How does a small helical protein hold on to a surface that is both oily and charged? The site considered here, on the Maltogenic Amylase C-terminal domain-containing protein from Cyanophyceae, sets leucines, isoleucines and aromatic rings beside a cluster of arginines, and a binder must accommodate both. Every structure and binding outcome that follows is a computational prediction, and none comes from an experiment.

The target sequence is: MSGNDRYLREAMFGGEFGAFRSRGVHFFNEDNLVYQELAVILEIRRQKKALRRGRQYLRQISGDGENFDFPEMIGGQLRSVVPWSRILSDKEILLAINTDYNQPRTAWVTIDDALHISGEILTCIYSTEREQLGKQIPVEAKKGKAVQLTVPGAGFVIYE

The starting minibinder, of 63 residues, is: MDVEEIAKELAEILNESDDDEDDEELEKEVLKRAKKFFKKSSAEEVIEFFYAFAPFLFFKNFQ

Folding the sequences together gives this model.
């Protein structure tokens, strides 16, 4: 197990996620909406073999598109886009959470250098903010290959 | 049991499956348990469940 995998687990399971865990989006307050969202993410999992059997890769972020590193805790808290990929064969699926429940955050996020070409389009197949569904973002030649994505506050997105 | 712990437990049922044929039955069981939990939960607890479950579903804890 690489240290990067452990870092993401600590970021997701540490006390810093308390604030993330205690906030929700209002459309999840109704009886059927949360159950429907659960069914949606399970259907995505069913349709995307990389999400079930793919290898996992932690991804780096950058605020300026030049200086990349893994998400860091500042003052004992993580308020950041936290991305990872699942890769099976030649398919990469990029996922990200935003541990800042108060605001959306935008970051450059690395992806596999060999599987993509510059100008290739990744498409949002899931977002906790529905208006992001179908959003198209270009792959750029930064730190090998990277995309710039925005994750809603306390939110979650999937791109392919 | 803590809402996050329930969400993680249910997500791990699917993450520990090695067999695509079992996934459909496991998904039905997970949804059944989630629905039972939602009937006993506040709106905040249901939202907290979803925010924990979704990322844990797609992040593998063991390799």
């Amino acid at each position: 197990m690489s240290g990067n995998d452990r870092y993401l687990r600590e970021a997701m399971f540490g006390g810093e996620f308390g604030a993330f865990r205690s906030r929700g989006v209002h459309f999840f307050n109704e009886d059927n909406l949360v159950y429907q969202e659960l069914a949606v993410i399970l259907e995505i999992r069913r349709q995307k073999k990389a999400l079930r059997r793919g290898r996992q890769y932690l991804r780096q972020i950058s605020g300026d598109g030049e200086n990349f590193d893994f998400p860091e805790m500042i003052g004992g808290q993580l308020r950041s886009v936290v991305p990872w990929s699942r890769i099976l064969s030649d398919k990469e699926i990029l996922l990200a959470i935003n541990t800042d429940y108060n605001q959306p955050r935008t970051a450059w996020v690395t992806i596999d250098d060999a599987l993509h070409i510059s100008g290739e389009i990744l498409t949002c197949i899931y977002s906790t903010e529905r208006e992001q569904l179908g959003k198209q973002i270009p792959v750029e030649a930064k730190k090998g290959k990277a995309v710039q994505l925005t994750v809603p506050g306390a939110g979650f997105v999937i791109y392919e | 049991m803590d809402v996050e712990e329930i969400a993680k437990e249910l997500a791990e049922i699917l993450n520990e499956s090695d067999d695509d044929e079992d996934d459909e039955e496991l998904e039905k069981e997970v949804l059944k348990r989630a629905k039972k939990f939602f009937k006993k939960s506040s709106a905040e607890e249901v939202i907290e469940f979803f925010y924990a479950f979704a990322p844990f579903l797609f992040f593998k804890n063991f390799q």

In the starting model, the binder's second and third helices lie against the target helix bearing L38 and L42, and the end of the third reaches the target's strands. Mutations always refer to the binder. Each variant is made from, and compared with, the best design so far.

Would E44V strengthen the binder's grip? No, predicted binding stays roughly where it was, and the mutation is not kept. Neither glutamate nor valine makes steady contact from this position early in helix 3, so removing the charge probably matters little to the interface.

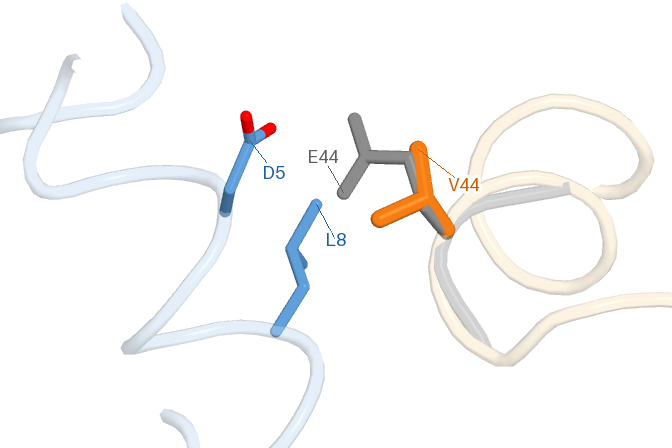
E44V with target D5 and L8, the old binder overlaid on the new pose; in close-ups the old side chain is gray, the new one orange and target residues blue. Dashes in these pictures mark polar contacts in a single prediction; the text goes by what most predictions agree on, which may be fewer bonds.

What is the binding outcome of F58H? A large predicted reduction. At the end of helix 3, F58 nestles among target I41, R45, L51, L95, F156 and I158, while its backbone hydrogen-bonds to W84 and R86. With histidine, the binder cannot be placed reliably, suggesting that a smaller, polar ring suits this mostly oily pocket poorly.

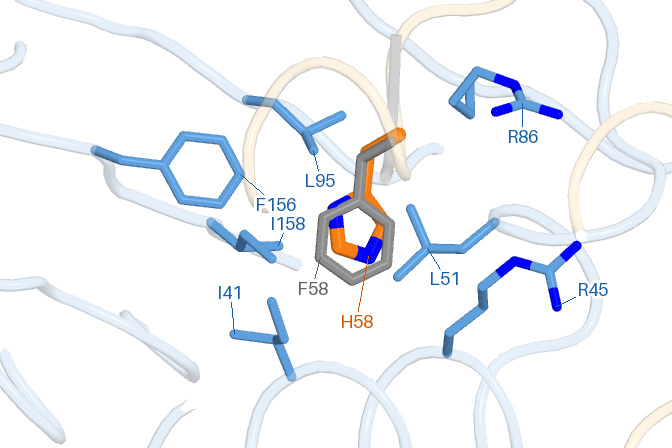
F58H with target I41, L51, L95, F156 and I158.

If the Y51M variant were made, would it lose grip? No, its modelled grip stays about the same, and Y51 remains. The helix 3 tyrosine rests on target F20, whereas methionine meets target M12, so one nonpolar contact may simply replace another.

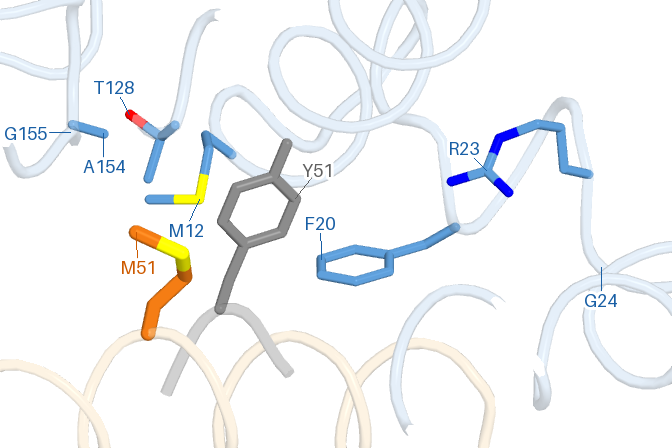
Y51M with target residues including M12 and F20.

How does L57F affect recognition of the target? Predicted recognition suffers badly. L57, in helix 3, lies against target R45, and the phenylalanine variant has no dependable bound arrangement. The rigid ring may be too bulky for the space that leucine occupies.

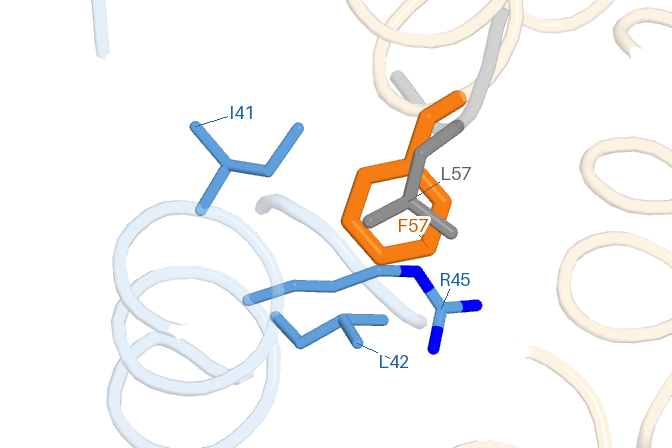
L57F with target I41, L42 and R45.

Would F49M+F59M tighten the hold? No, it weakens the predicted grip. F49 in helix 3 touches target L38, and F59 in the following loop covers target Q56, L58 and W84. With both rings replaced by flexible chains, the binder's placement becomes uncertain, and neither mutation can be singled out.

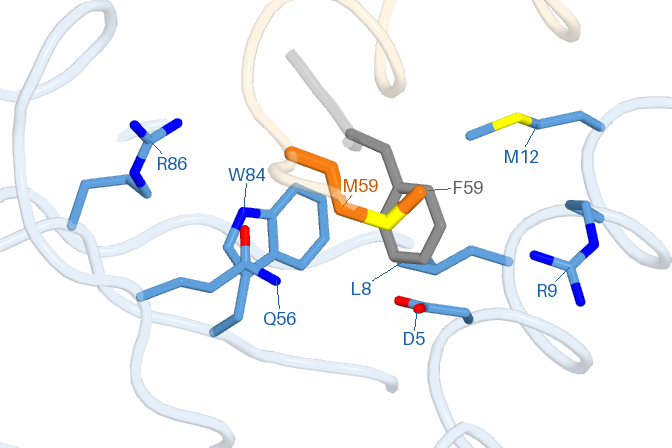
F59M with target residues including L8, Q56 and W84.

What happens to binding with K35V+F58R? It is predicted to fall sharply. The starting design lays K35, in helix 2, against target Y35 and tucks F58 into its pocket, but the variant yields no trustworthy complex. A charge in that pocket is a plausible cause, although this pair cannot establish it.

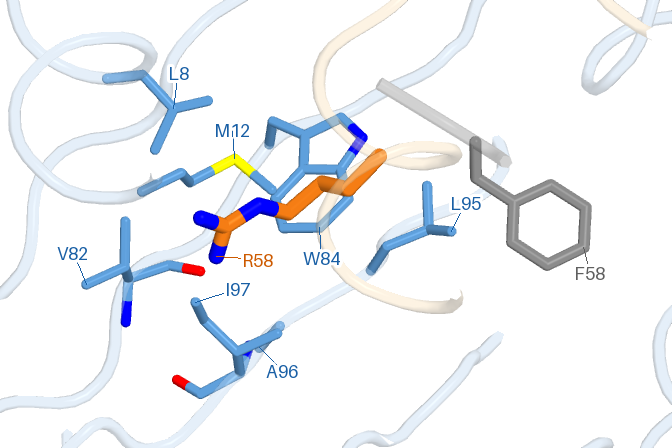
F58R, overlaid on the earlier design's pose, with target W84, L95 and I97.

Would the binder lose grip with L31G+F53Q? Yes, its computed grip loosens greatly. L31 in helix 2 and F53 in helix 3 both press on target L38 and L42, and L31 also meets Y35. The variant finds no convincing placement. Glycine removes a side chain and can destabilize a helix, while glutamine brings polarity to an oily patch, so either could be responsible.

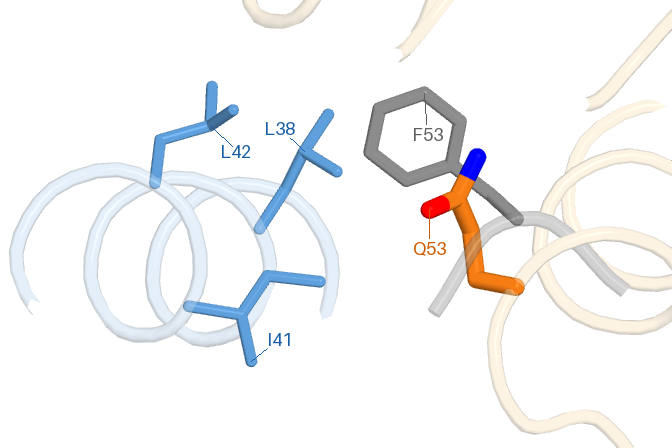
F53Q, overlaid on the earlier design's pose, with target L38, I41 and L42.

What does F58I do to recognition? It makes predicted recognition much worse. The pocket contacts of F58 give way to an uncertain binding geometry. Since isoleucine is also hydrophobic, oiliness alone seems insufficient, and the reach and flat shape of phenylalanine probably count too.

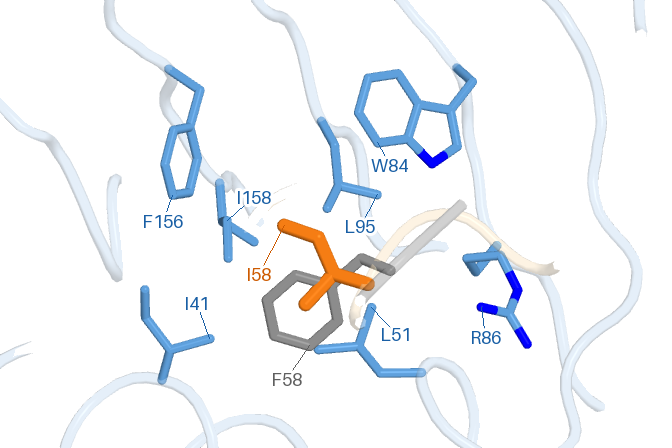
F58I with target I41, L51, L95, F156 and I158.

Would F58R alone strengthen binding? No, it greatly weakens the modelled grip, again leaving no reliable complex. Burying a charge beside target L51, L95 and F156 is likely to be costly. This mutation suffices to explain the earlier loss with K35V+F58R, and the starting design remains the best so far.

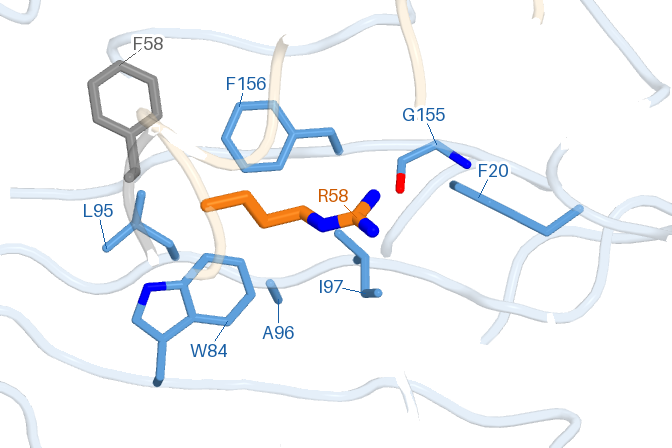
F58R, overlaid on the earlier design's pose, with target W84, L95, I97 and F156.

What is the binding outcome of D23I+E24L? A large predicted improvement, and both mutations are carried forward. In helix 2, D23 forms a salt bridge with target R45, while E24 only grazes R46. Afterwards, I23 lies against target R46 and R52, and L24 against R46. Target R45 also loses its salt bridge to binder E27 and gains a hydrogen bond from binder N15.

Arginine offers a hydrocarbon stalk as well as a charged tip, and covering that stalk may be worth more than exposed salt bridges. The credit belongs to the pair, since neither mutation is tested alone.

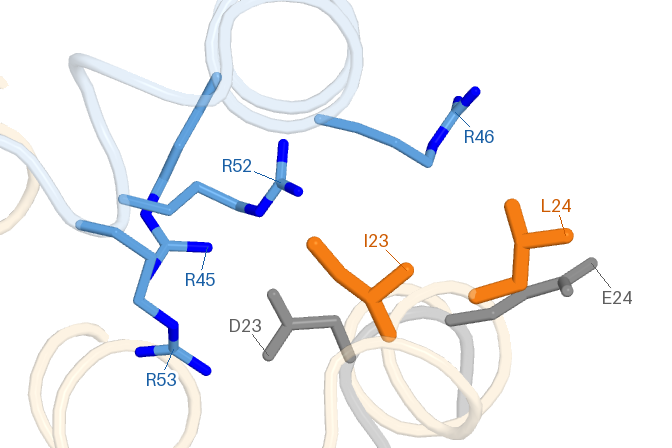
D23I+E24L with target R45, R46, R52 and R53.

If F59R+F62S were added, would the grip loosen? Yes, the predicted loss is large. In the best design so far, these loop residues cover target L8, Q56, L58 and W84 through F59, and D5 through F62. R59 merely brushes target Q56 and R86, S62 has no lasting contact, and the binder shifts. Lost nonpolar packing is a likely cause, with each mutation's share unknown.

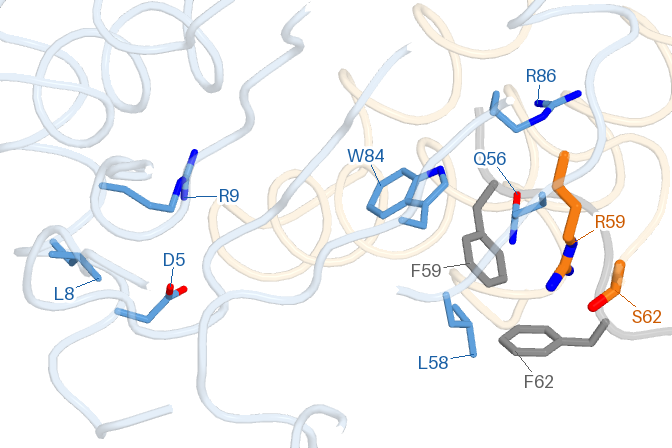
F59R+F62S with target D5, L8, Q56, L58, W84 and R86.

How well is the target recognized after I23F+F38Y? Far less well, the prediction says. In helix 2, F23 keeps the contact that I23 makes with target R52 but loses R46, and binder E27 also stops packing against R46. Y38 meets target V34, Y35 and L38 just as F38 does. Disturbed packing around R46 or a poorly accommodated tyrosine hydroxyl could explain the loss.

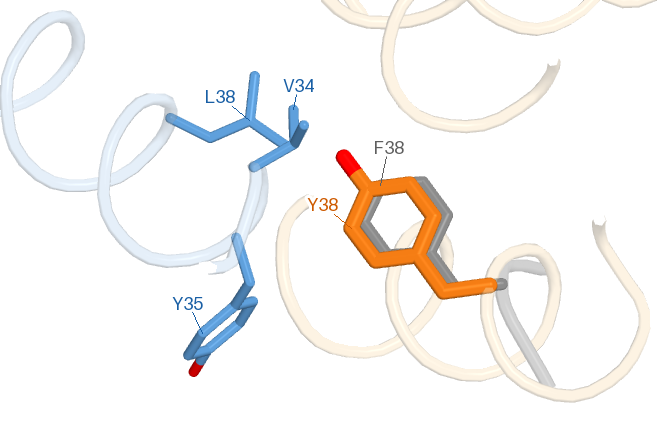
F38Y with target V34, Y35 and L38.

Would A54I strengthen the grip? Yes, it strengthens predicted binding and joins the best design so far. Both side chains touch target F156 from helix 3, but isoleucine offers more nonpolar surface and probably fills the space better. Elsewhere, binder E4 gains a salt bridge to target R9 and binder L31 reaches A39, while binder F58 loses touch with I158.

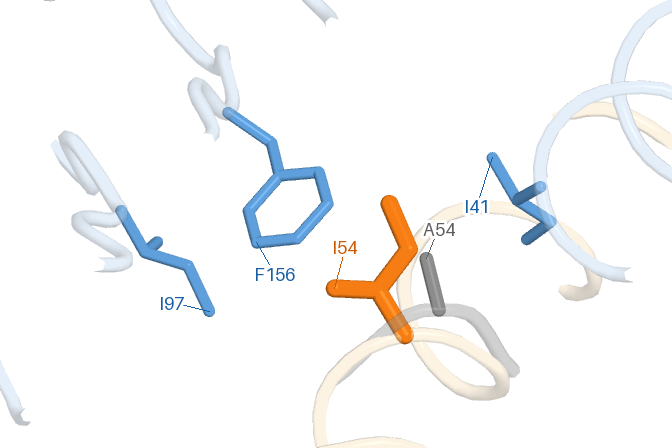
A54I with target I41, I97 and F156.

What does F59L do to binding? No meaningful shift is predicted, so F59 stays. Leucine retains target L8 and W84 while giving up D5, Q56 and L58. This loop position apparently can do without a ring when a suitable hydrophobic side chain takes its place.

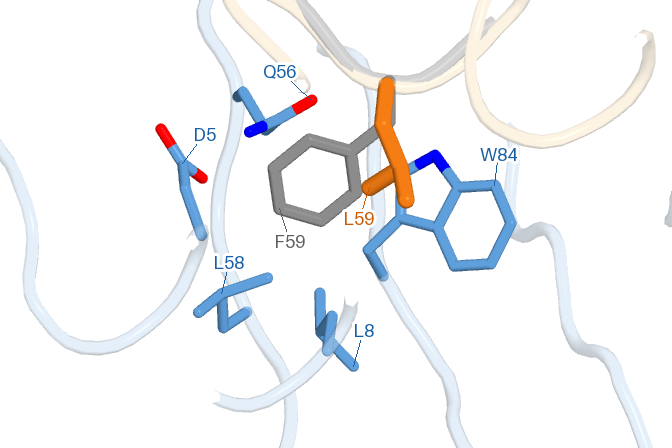
F59L with target D5, L8, Q56, L58 and W84.

Would a K35R variant lose its hold? No, the expected grip is about the same, and lysine is retained. Both residues lean on target Y35 from helix 2, consistent with one long, positive side chain standing in for another.

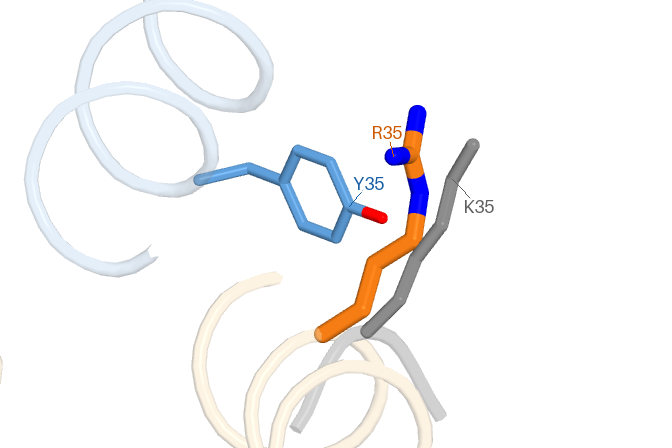
K35R with target Y35.

What is the effect of P55L on recognition? Modelled recognition looks essentially the same, and the mutation is left behind. P55 in helix 3 touches target M12, and leucine adds F13 and I97. The contacts do not explain why this extra packing brings no gain.

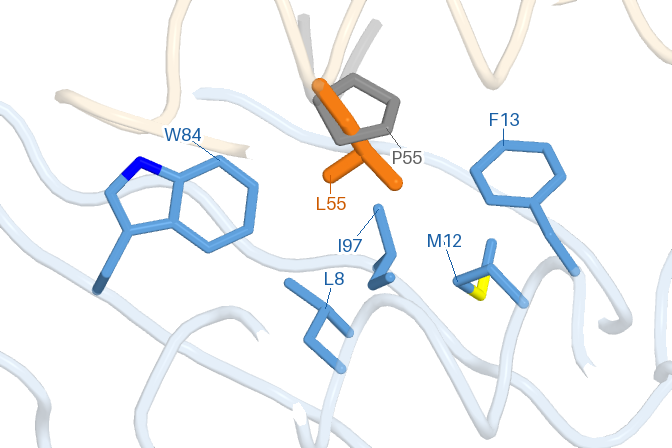
P55L with target residues including M12, F13 and I97.

Would F58W make the binder hold more firmly? No, it weakens the predicted grip. Tryptophan keeps the pocket contacts and backbone hydrogen bonds of phenylalanine and also reaches target I158. However, binder F38, F49 and F53 lose contact with target Y35, L38 and I41, respectively, even as a few other contacts form. The larger ring may fit only at its neighbors' expense. Taken with histidine, isoleucine and arginine, this suggests a pocket matched to phenylalanine in size, shape and polarity.

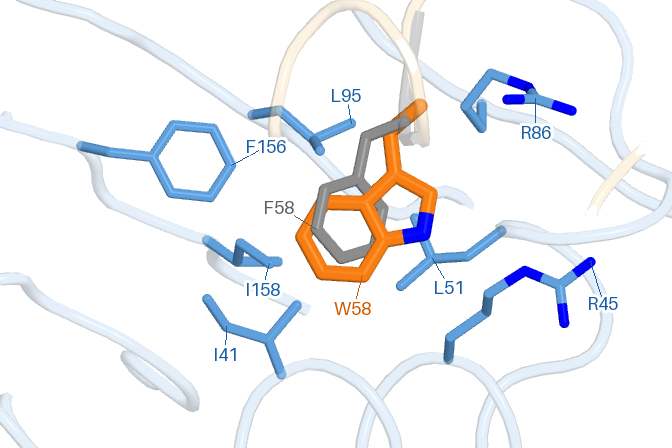
F58W with target I41, L51, L95, F156 and I158.

What is the outcome of K36E+A43G? No meaningful shift in computed binding, and neither mutation is kept. These positions, in helices 2 and 3 respectively, have no persistent target contact before or after, which probably explains the tolerance.

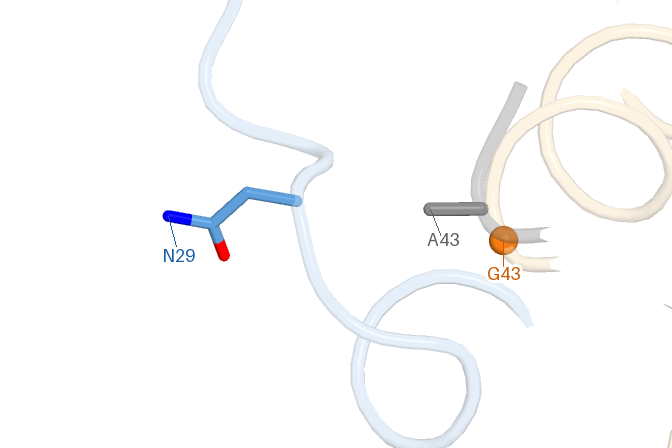
A43G with target N29.

If E27D were made, would the binder lose grip? Yes, its predicted grip loosens greatly. E27 in helix 2 rests against target L42 and R46 and forms a salt bridge with R46. Aspartate keeps the charge but is one methylene shorter, and it scarcely reaches either residue. Length therefore appears to matter here, and aspartate's lower helix propensity may contribute.

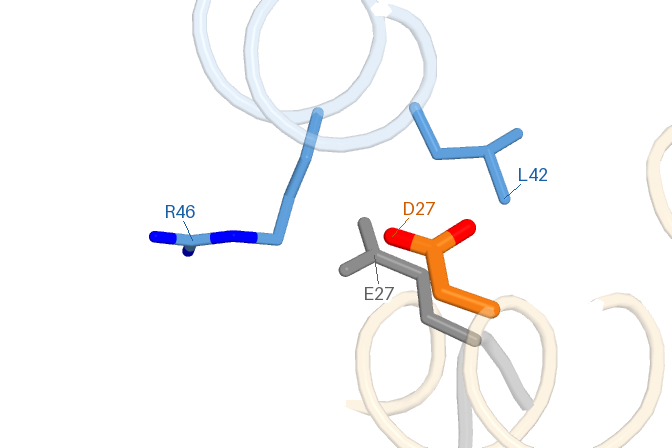
E27D with target L42 and R46.

The best design overall carries D23I+E24L+A54I and is predicted to bind far better than the start, with a confidently modelled interface. Its sequence is: MDVEEIAKELAEILNESDDDEDILELEKEVLKRAKKFFKKSSAEEVIEFFYAFIPFLFFKNFQ

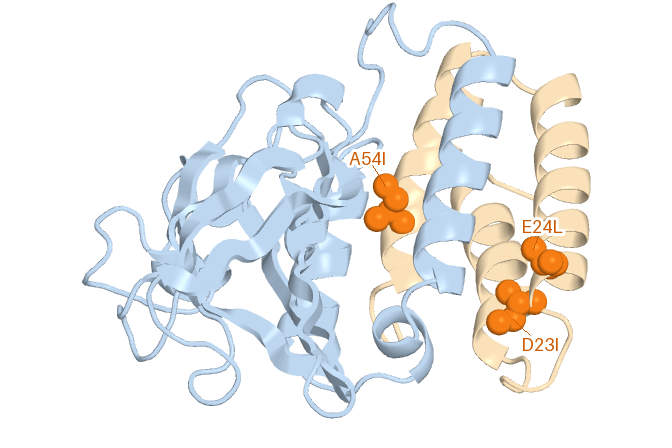
The whole final complex, with the target pale blue, the binder pale orange and the side chains that differ from the start as orange spheres.

So what does this target want from a binder? The predictions favor phenylalanine at binder position 58, in the pocket lined by target I41, L51, L95 and F156, with isoleucine at 54, leucine at 57 and either phenylalanine or leucine at 59. Along the target helix bearing L38 and L42, they favor keeping the nonpolar face of binder L31, F38, F49 and F53, although those positions are tested only in paired mutations. Beside target R46 and R52, they favor the aliphatic binder pair I23 and L24, together with a glutamate at 27 that can reach R46.

The predictions argue against polar, charged, smaller or larger replacements for F58, a phenylalanine at 57, a shortened acid at 27, and making 59 and 62 polar together. The changes tried at 36, 43, 44, 51 and 55, like arginine at 35, offer little. The best modelled binding comes from nonpolar side chains that fit their spaces, supported by a charge that reaches its partner.